# Design review: a three-stranded minibinder on a putative thioesterase

The target is a putative thioesterase from a viral metagenome; the sequence shown may be one domain of it. The binder is a 63-residue minibinder. Every structure and outcome described here was computed, and no affinity was measured.

Target sequence: MADVVKIILSDYKPEAQYLKSAAMGALGLIGHFQVDTSVHLKTPLEHITKTETGICVNQLERVLVAELLESGYVAEWGELNFIKWNPSKLGDEGLVIVHEDITFKAPINPGMEFEGRMWMAEERRSRNGNYHIKIGYSFFHDAHHGSLRICFIPSMAERVDIEELQWRN

Starting binder sequence: SLEARVQAAVDAAKRANPGDEYLSYRVTVKEYEDGSLSVFVAVKFLDKKTGEEYSAINMFLFR

## The site and the starting contacts

The target offered a mixed surface. Two strand segments, Met24 to Gly28 and Trp119 to Ser126, lay near a helix carrying Leu64, Glu67, Leu68, Glu70 and Ser71. Tyr73 and Arg127 added loop contacts. The site was therefore greasy in places, acidic along the helix, and basic around Arg124 and Arg127.

The binder met it with three strands. On strand 1, Arg26 paired with target Glu76, Thr28 packed on Tyr73, Lys30 paired with Glu67, and Tyr32 hydrogen-bonded to Glu67. On strand 2, Phe40 packed on Leu68 and Tyr73, while Lys44 and Asp47 formed salt bridges with Glu76 and Arg124. Strand 3 did the most: Glu52 engaged Arg124 and Arg127, Tyr54 packed on Glu122 and Arg124, and Ile57, Met59 and Leu61 covered the greasier ground. The backbones of Ser55, Ile57 and Leu61 hydrogen-bonded to those of target Glu123, Ala121 and Gly25.

## Strand 2 and the middle of strand 3

With Ala42 to Asn and Asp47 to Phe, the binder was predicted to bind the target far less tightly. Both residues sat on strand 2. Ala42 had made only light contact with Tyr73, whereas Asp47 had paired with Arg124. The mutant's placement was too uncertain to read new contacts. Phe47 could not replace the lost negative charge, a likely part of the problem, though the pair was never separated. The incumbent stayed.

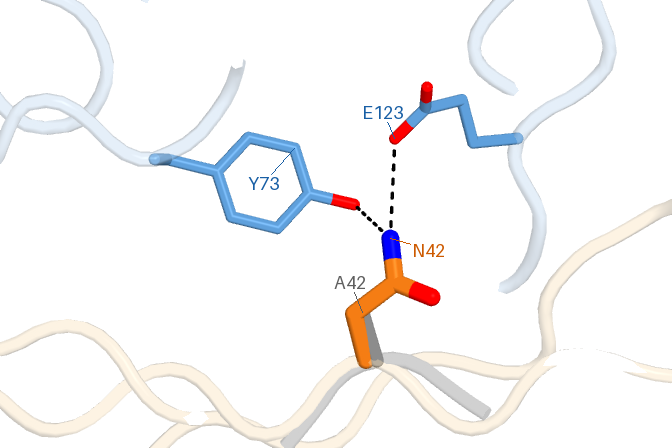
Ala42 to Asn near target Tyr73 and Glu123, with the old side chain gray, the new one orange and the target's residues blue. Dashes in these pictures mark polar contacts in a single prediction; a bond that most other predictions lack is treated as absent in the text.

With Ser55 to Phe and Ile57 to Gly, the binder was modelled as gripping the target worse. Both strand 3 backbone hydrogen bonds survived, and Phe55 added packing on Glu123. Gly57, however, lost the packing Ile57 had made on Met120, Glu122 and Glu123. Glu52 also lost contacts with Ser126 and the Arg127 backbone. The missing hydrophobic side chain at 57 probably mattered, but Phe55 may have contributed. The incumbent was kept.

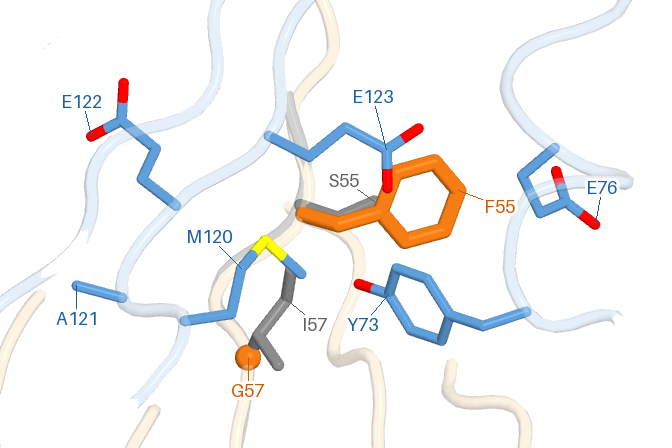
Ser55 to Phe and Ile57 to Gly beside target Met120, Ala121, Glu122 and Glu123.

## The outer ends: Glu76, Tyr73 and Gly25

With Arg26 to Phe and Leu61 to Phe introduced, the predicted affinity of the binder for the target fell. Arg26, on strand 1, had packed against and paired with Glu76; Phe26 only grazed Tyr73. At the far end of strand 3, Phe61 kept Leu61's contacts with Met24 and Gly25 and added Ala26. With one side poorer and the other richer, the contacts did not settle which substitution did the harm. Neither was carried forward.

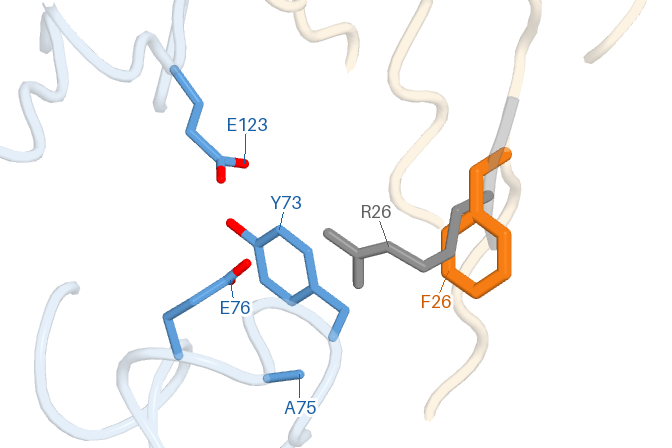
Arg26 to Phe near target Tyr73, Ala75, Glu76 and Glu123.

The next mutant was Phe40 to Glu with Leu61 to Phe; its predicted affinity decreased relative to the incumbent. Phe40 had packed on Leu68 and Tyr73 from strand 2, and Leu61 on Met24 and Gly25. No reliable new pose emerged. A charged Glu40 was probably a poor partner for Leu68 and Tyr73, but Phe61 changed at the same time. The incumbent remained in place.

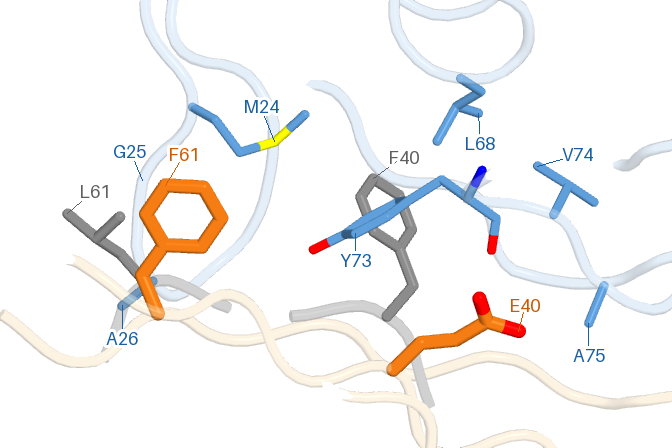
Phe40 to Glu and Leu61 to Phe, with target Met24, Gly25, Ala26, Leu68 and Tyr73 among the residues drawn.

Assuming the binder acquired Ser38 to Asp and Tyr54 to Arg, the complex with the target was predicted to be less stable. Ser38 had lightly touched Met24 from strand 2; Asp38 packed on it but came close to Glu67, another negative charge. On strand 3, Arg54 kept Tyr54's packing on Glu122 and Arg124 and gained a salt bridge with Glu122, yet sat near the like-charged Arg124. These two clashes of charge plausibly outweighed the gains. The incumbent stood.

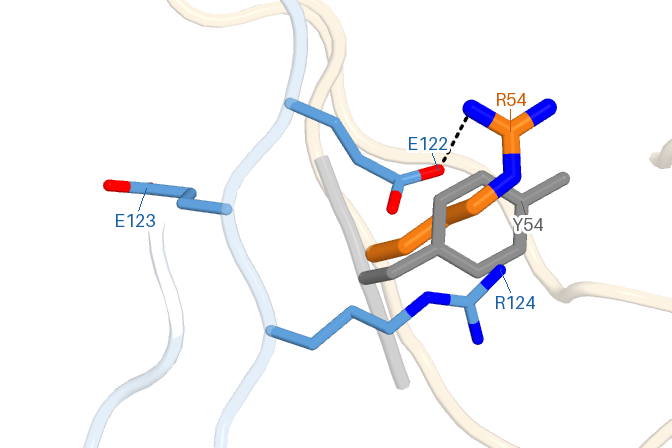
Tyr54 to Arg near target Glu122, Glu123 and Arg124.

## The acidic helix face

After Arg26 to Lys and Lys30 to Glu, the binder was expected to hold on to the target much more loosely than the incumbent did. Both positions lay on strand 1. Arg26 had paired with Glu76, and Lys30 had paired with Glu67 and packed on Ser71. The new pose could not be trusted. Lys26 preserved the positive charge, but Glu30 put a negative one where Lys30 had faced Glu67, so repulsion there was a reasonable suspect. Neither substitution was kept.

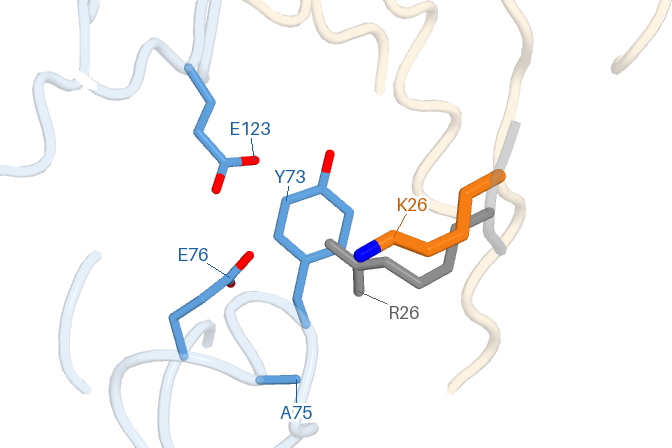
Arg26 to Lys near target Tyr73, Ala75, Glu76 and Glu123.

## Strand 3 beside Glu122, Glu123 and Arg124

With Tyr54 to Asn and Ser55 to Trp, the binder was predicted to bind the target far less tightly. Tyr54 had spread over Glu122 and Arg124, and the backbone of Ser55 had paired with that of Glu123. The model gave no dependable view of the replacements. Asn54 offered much less surface for packing and Trp55 brought far more bulk; either could have hurt, and they were not tested apart. The incumbent carried on.

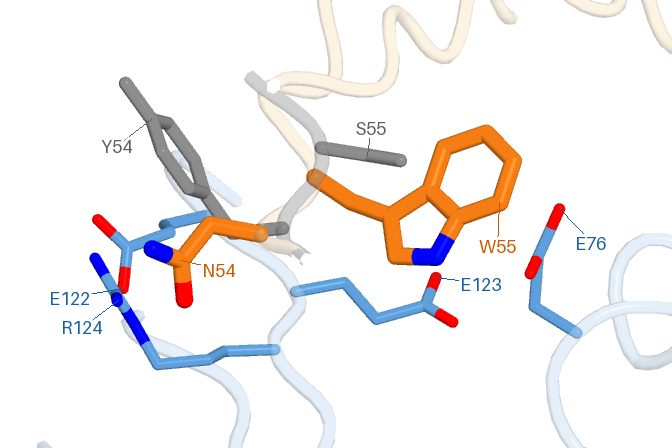
Tyr54 to Asn and Ser55 to Trp, laid onto the earlier design's pose, near target Glu76, Glu122, Glu123 and Arg124.

With Arg26 to Met and Ile57 to Thr, the binder was predicted to grip the target much worse. Met26 removed the positive charge that had paired with Glu76. Thr57 replaced a hydrophobic residue that had packed on Met120, Glu122 and Glu123 with a smaller, more polar one. The loss of greasy surface at 57 was a plausible cause, but the mutant's pose was unreliable and both positions had changed. The incumbent stayed.

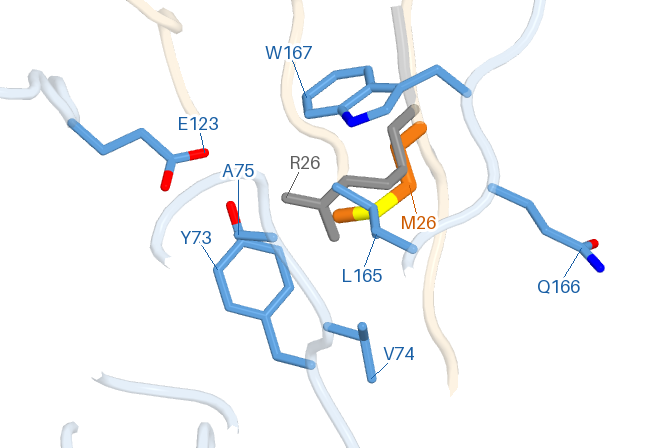
Arg26 to Met, with target Tyr73, Glu76's neighbour Ala75, and Glu123 among the residues drawn.

With Tyr54 to Gly and Phe60 to Met introduced, the predicted affinity of the binder for the target fell sharply. Both were strand 3 positions. Tyr54 had packed on Glu122 and Arg124, while Phe60 had made only slight contact with Gly25 and Ala26. No clear placement was recovered. Gly54 had no side chain to cover Glu122 and Arg124, which probably counted against it. The incumbent was unchanged.

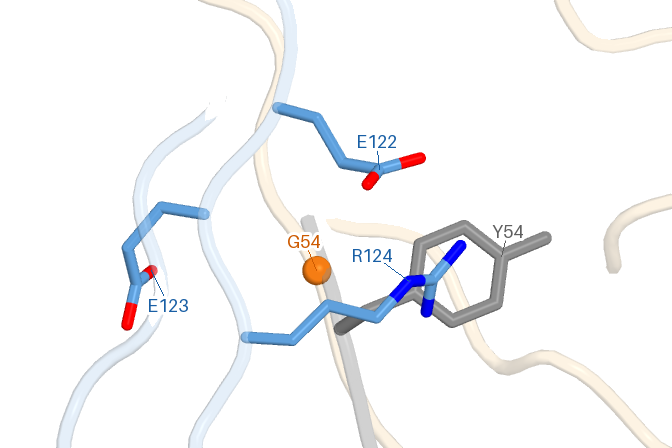
Tyr54 to Gly near target Glu122, Glu123 and Arg124.

The following mutant was Thr28 to Arg with Ser55 to Val; its predicted affinity decreased greatly relative to the incumbent. Thr28 had packed on Tyr73 from strand 1, and Ser55 had contributed its backbone pairing with Glu123. Arg28 was much larger and charged, while Val55 was greasier than Ser. With no trustworthy pose, the contacts could not show which change was responsible. Neither was adopted.

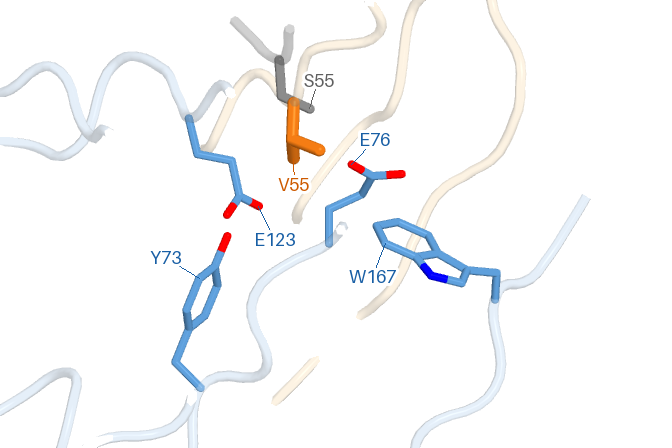
Ser55 to Val near target Tyr73, Glu76, Glu123 and Trp167.

## The basic corner: Arg124 and Arg127

Assuming the binder acquired Ser38 to Val and Glu52 to Lys, the complex with the target was predicted to be far less stable. Val38 replaced a serine that had only brushed Met24. Glu52, on strand 3, had a larger role: a salt bridge with Arg124, packing on Ser126 and Arg127, and a side-chain hydrogen bond to the Arg127 backbone. The new pose was unclear, but Lys52 placed positive charge in a basic corner, so repulsion was the likelier problem. The incumbent held its place.

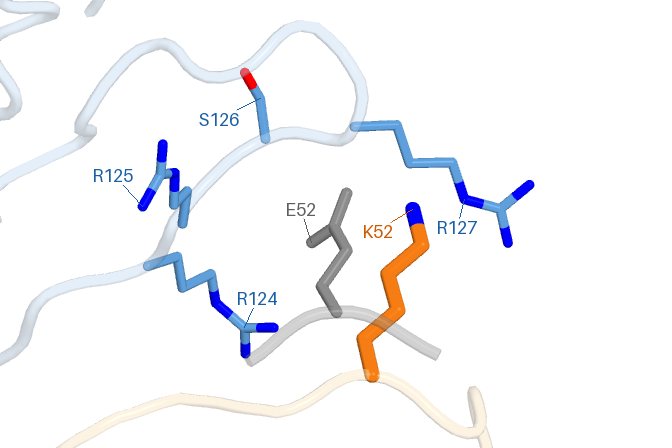
Glu52 to Lys near target Arg124, Arg125, Ser126 and Arg127.

After Lys30 to Ile and Glu52 to His, the binder was expected to hold on to the target more loosely than the incumbent did. Ile30 lacked the charge that had paired with Glu67, and His52 lacked the negative charge that had paired with Arg124. The model did not place this mutant convincingly either. Loss of charge pairing at one or both sites was a fair inference, with no way to divide the blame. The incumbent remained.

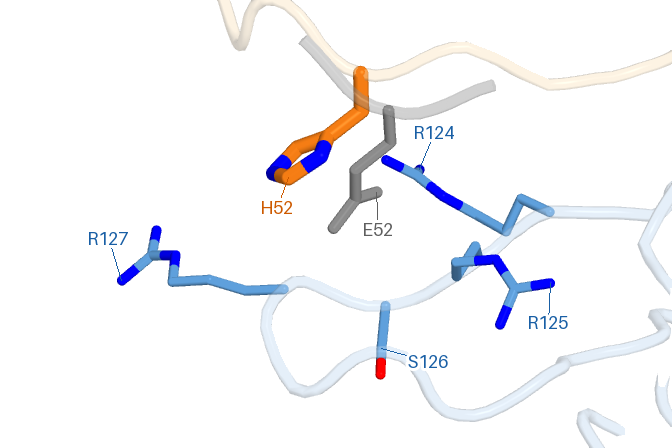
Glu52 to His near target Arg124, Arg125, Ser126 and Arg127.

With Phe40 to Leu and Tyr54 to Phe, the binder was predicted to bind the target about as tightly as before. Leu40 still packed on Tyr73 but lost Leu68. Phe54 kept the packing on Glu122 and Arg124, suggesting that an aromatic ring was enough there without the hydroxyl. Elsewhere, Arg26 lost its salt bridge with Glu76, Tyr32 its hydrogen bond to Glu67, and Met59 its packing on Gly28. With no clear gain, neither substitution was carried forward.

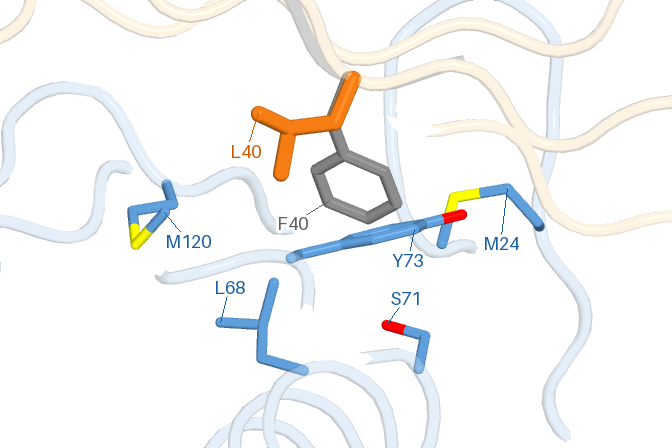
Phe40 to Leu near target Met24, Leu68, Ser71, Tyr73 and Met120.

With Arg26 to Lys and Glu53 to Pro, the binder was modelled as gripping the target worse. Lys26 kept the salt bridge with Glu76 but not the packing. Pro53, on strand 3, still lightly touched Arg124. The larger change was next door: Glu52 lost its salt bridge with Arg124, its packing on Ser126 and its hydrogen bond to the Arg127 backbone. Proline's rigidity may have disturbed that neighbour, though Lys26 could also have contributed. The incumbent stayed.

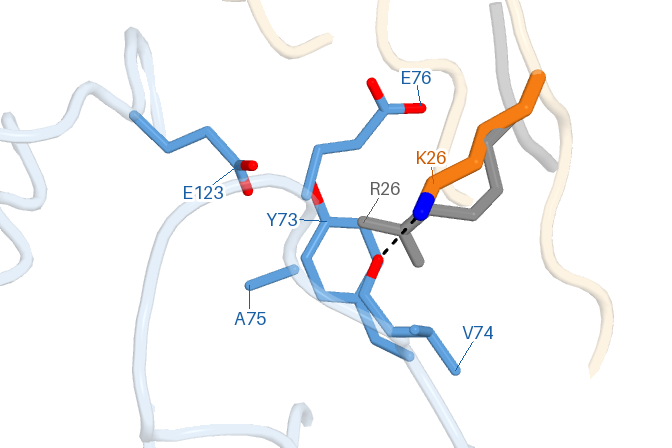
Arg26 to Lys, with target Tyr73, Ala75, Glu76 and Glu123 among the residues drawn.

## Around Met24, Glu67 and Leu68

With Tyr32 to Arg and Ser38 to Leu introduced, the predicted affinity of the binder for the target rose by a large margin. Arg32, on strand 1, gave up Tyr32's hydrogen bond to Glu67 and lightly touched Met24. Leu38, on strand 2, packed on Met24, where Ser38 had barely reached. Ser55 gained packing on Glu123, and Leu61 gained contacts with Ala26. These came despite lost salt bridges from Arg26 and Lys30. Greasy Leu38 against Met24 probably helped, but Arg32's share was not isolated. Both substitutions were carried forward in the new incumbent.

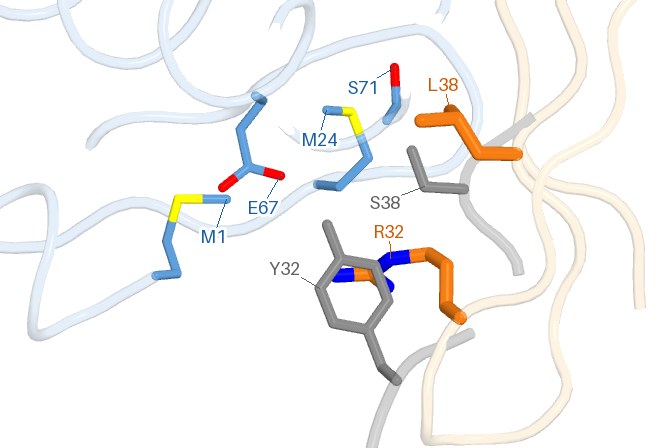
Tyr32 to Arg and Ser38 to Leu near target Met1, Met24, Glu67 and Ser71.

Built on that design, the next mutant was Phe40 to Met with Ala56 to Asn; its predicted affinity decreased relative to the incumbent. Met40 kept packing on Tyr73 but lost Leu68. On strand 3, Asn56 touched Ala121 as lightly as Ala56 had. The backbone of Thr50 gained a hydrogen bond to Arg127, without an overall benefit. Weaker coverage by Met40 may have contributed, but the polar Asn56 could not be excluded. The incumbent was retained.

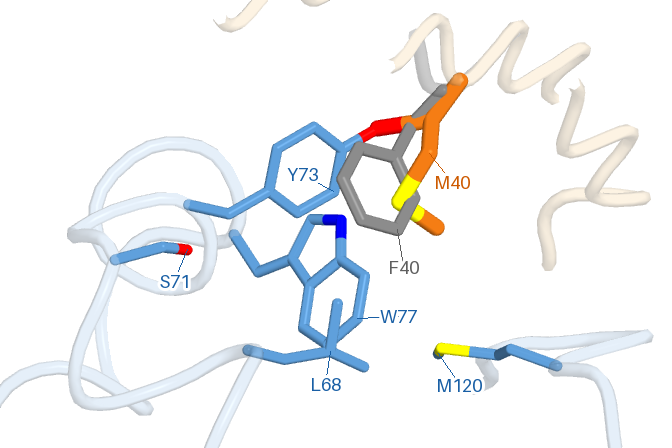
Phe40 to Met near target Leu68, Ser71, Tyr73, Trp77 and Met120.

## Across Met120 to Glu123

Assuming the binder acquired Ala42 to Arg and Ile57 to Arg, the complex with the target was predicted to be far less stable. Ala42 had lightly touched Tyr73 and Glu123, while Ile57 had packed along Met120 to Glu123. The new pose was not dependable. Despite the nearby acids, Arg57 was probably a poor substitute for a compact, greasy side chain that also faced Met120 and Ala121. Arg42 added bulk and charge of its own. The incumbent stayed.

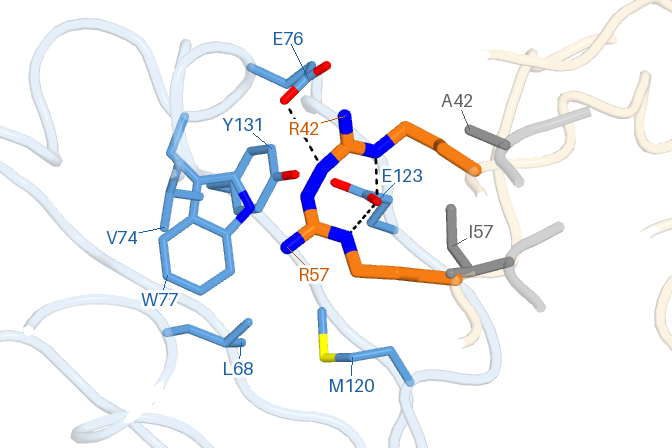
Ala42 to Arg and Ile57 to Arg, with target Leu68, Glu76, Met120 and Glu123 among the residues drawn.

After Ile57 to Val and Asn58 to Lys, the binder was expected to hold on to the target more tightly than the incumbent did. Val57 preserved all of Ile57's packing from Met120 to Glu123 and its backbone hydrogen bond with Ala121. Lys58, previously an asparagine without steady contact, lightly touched Leu27. Arg32 gained a salt bridge with Glu67, and Met59 regained packing on Gly28. Those gains were consistent with the result but did not show which substitution produced it. Both were carried forward, alongside Arg32 and Leu38.

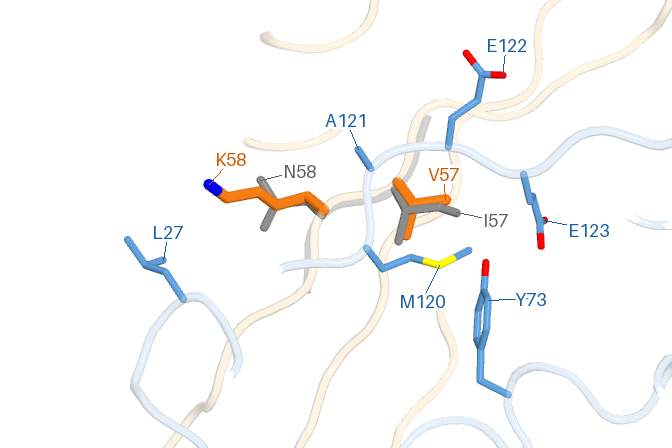
Ile57 to Val and Asn58 to Lys near target Leu27, Tyr73, Met120, Ala121, Glu122 and Glu123.

With Thr28 to Met and Asp47 to Glu, the binder was predicted to bind the target about as tightly as before. Met28 still packed on Tyr73, and Glu47 still paired with Arg124, as expected from its matching charge. Arg32, however, lost its packing on Met24 and its salt bridge with Glu67. The direct contacts were conserved and nothing clearly improved, so the incumbent kept Thr28 and Asp47.

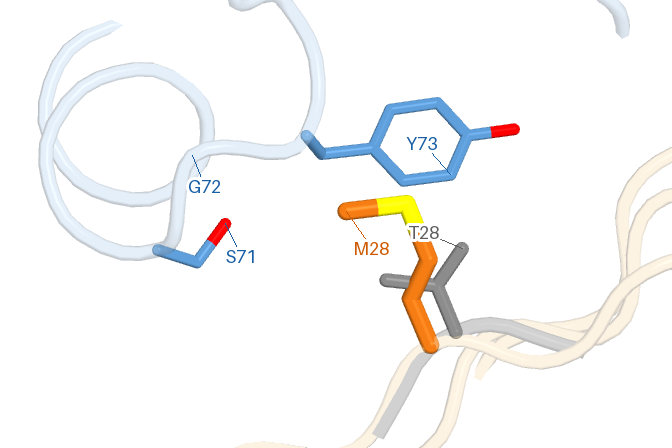
Thr28 to Met near target Ser71, Gly72 and Tyr73.

## The finished interface

The overall best was the incumbent carrying Tyr32 to Arg, Ser38 to Leu, Ile57 to Val and Asn58 to Lys. It was predicted to bind far better than the starting design, with a confidently modelled interface.

Final binder sequence: SLEARVQAAVDAAKRANPGDEYLSYRVTVKEREDGSLLVFVAVKFLDKKTGEEYSAVKMFLFR

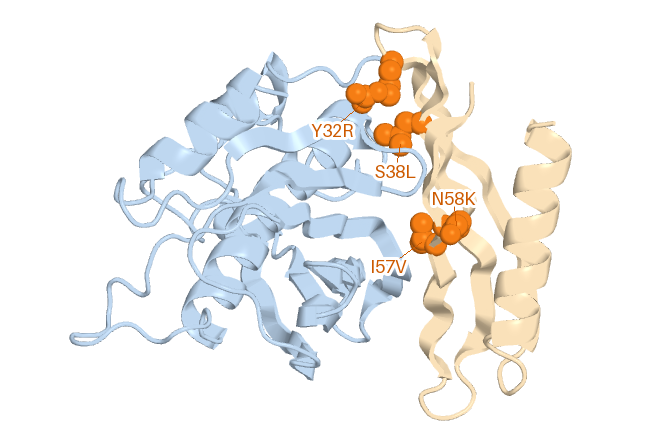
The whole final complex, with the target pale blue, the binder pale orange, and the side chains that differ from the start shown as orange spheres.

## What this target wants from a binder

The predictions favored a greasy centre framed by well-placed charges. Position 57 had the clearest pattern: Ile and Val suited the ground from Met120 to Glu123, while mutants with Gly, Thr or Arg there fared worse, always with a second substitution present. Leu38 looked valuable against Met24, although it arrived with Arg32. Met59 and Leu61 extended that cover in the final model; Phe61 appeared only in weaker pairs, so Leu is the safer choice.

Position 54 favored an aromatic ring over Glu122 and Arg124. Phe was tolerated in its pair, whereas Asn, Gly and Arg accompanied losses. Phe40 covered Leu68 and Tyr73; Leu was tolerated alongside Phe54, but the pairs containing Glu or Met did worse. Ser55 is best left small, since Phe, Trp and Val all came with losses.

For charge, the predictions favored acids facing Arg124: Glu at 52, and Asp or Glu at 47. Lys30 and Arg32 suited the acidic helix face, though Lys30's salt bridge was absent from the final model. Arg26 is worth keeping, with less certainty: its Glu76 salt bridge also vanished without preventing improvement, and the final model instead paired it with Glu123 and hydrogen-bonded it to Tyr73.

The main things to avoid are positive charge at 52, negative charge at 30 or 38, and polar or missing side chains at 57. Bulkier replacements for Ala42 and a proline at 53 also look risky, but each was tested only in company, so those cautions remain provisional.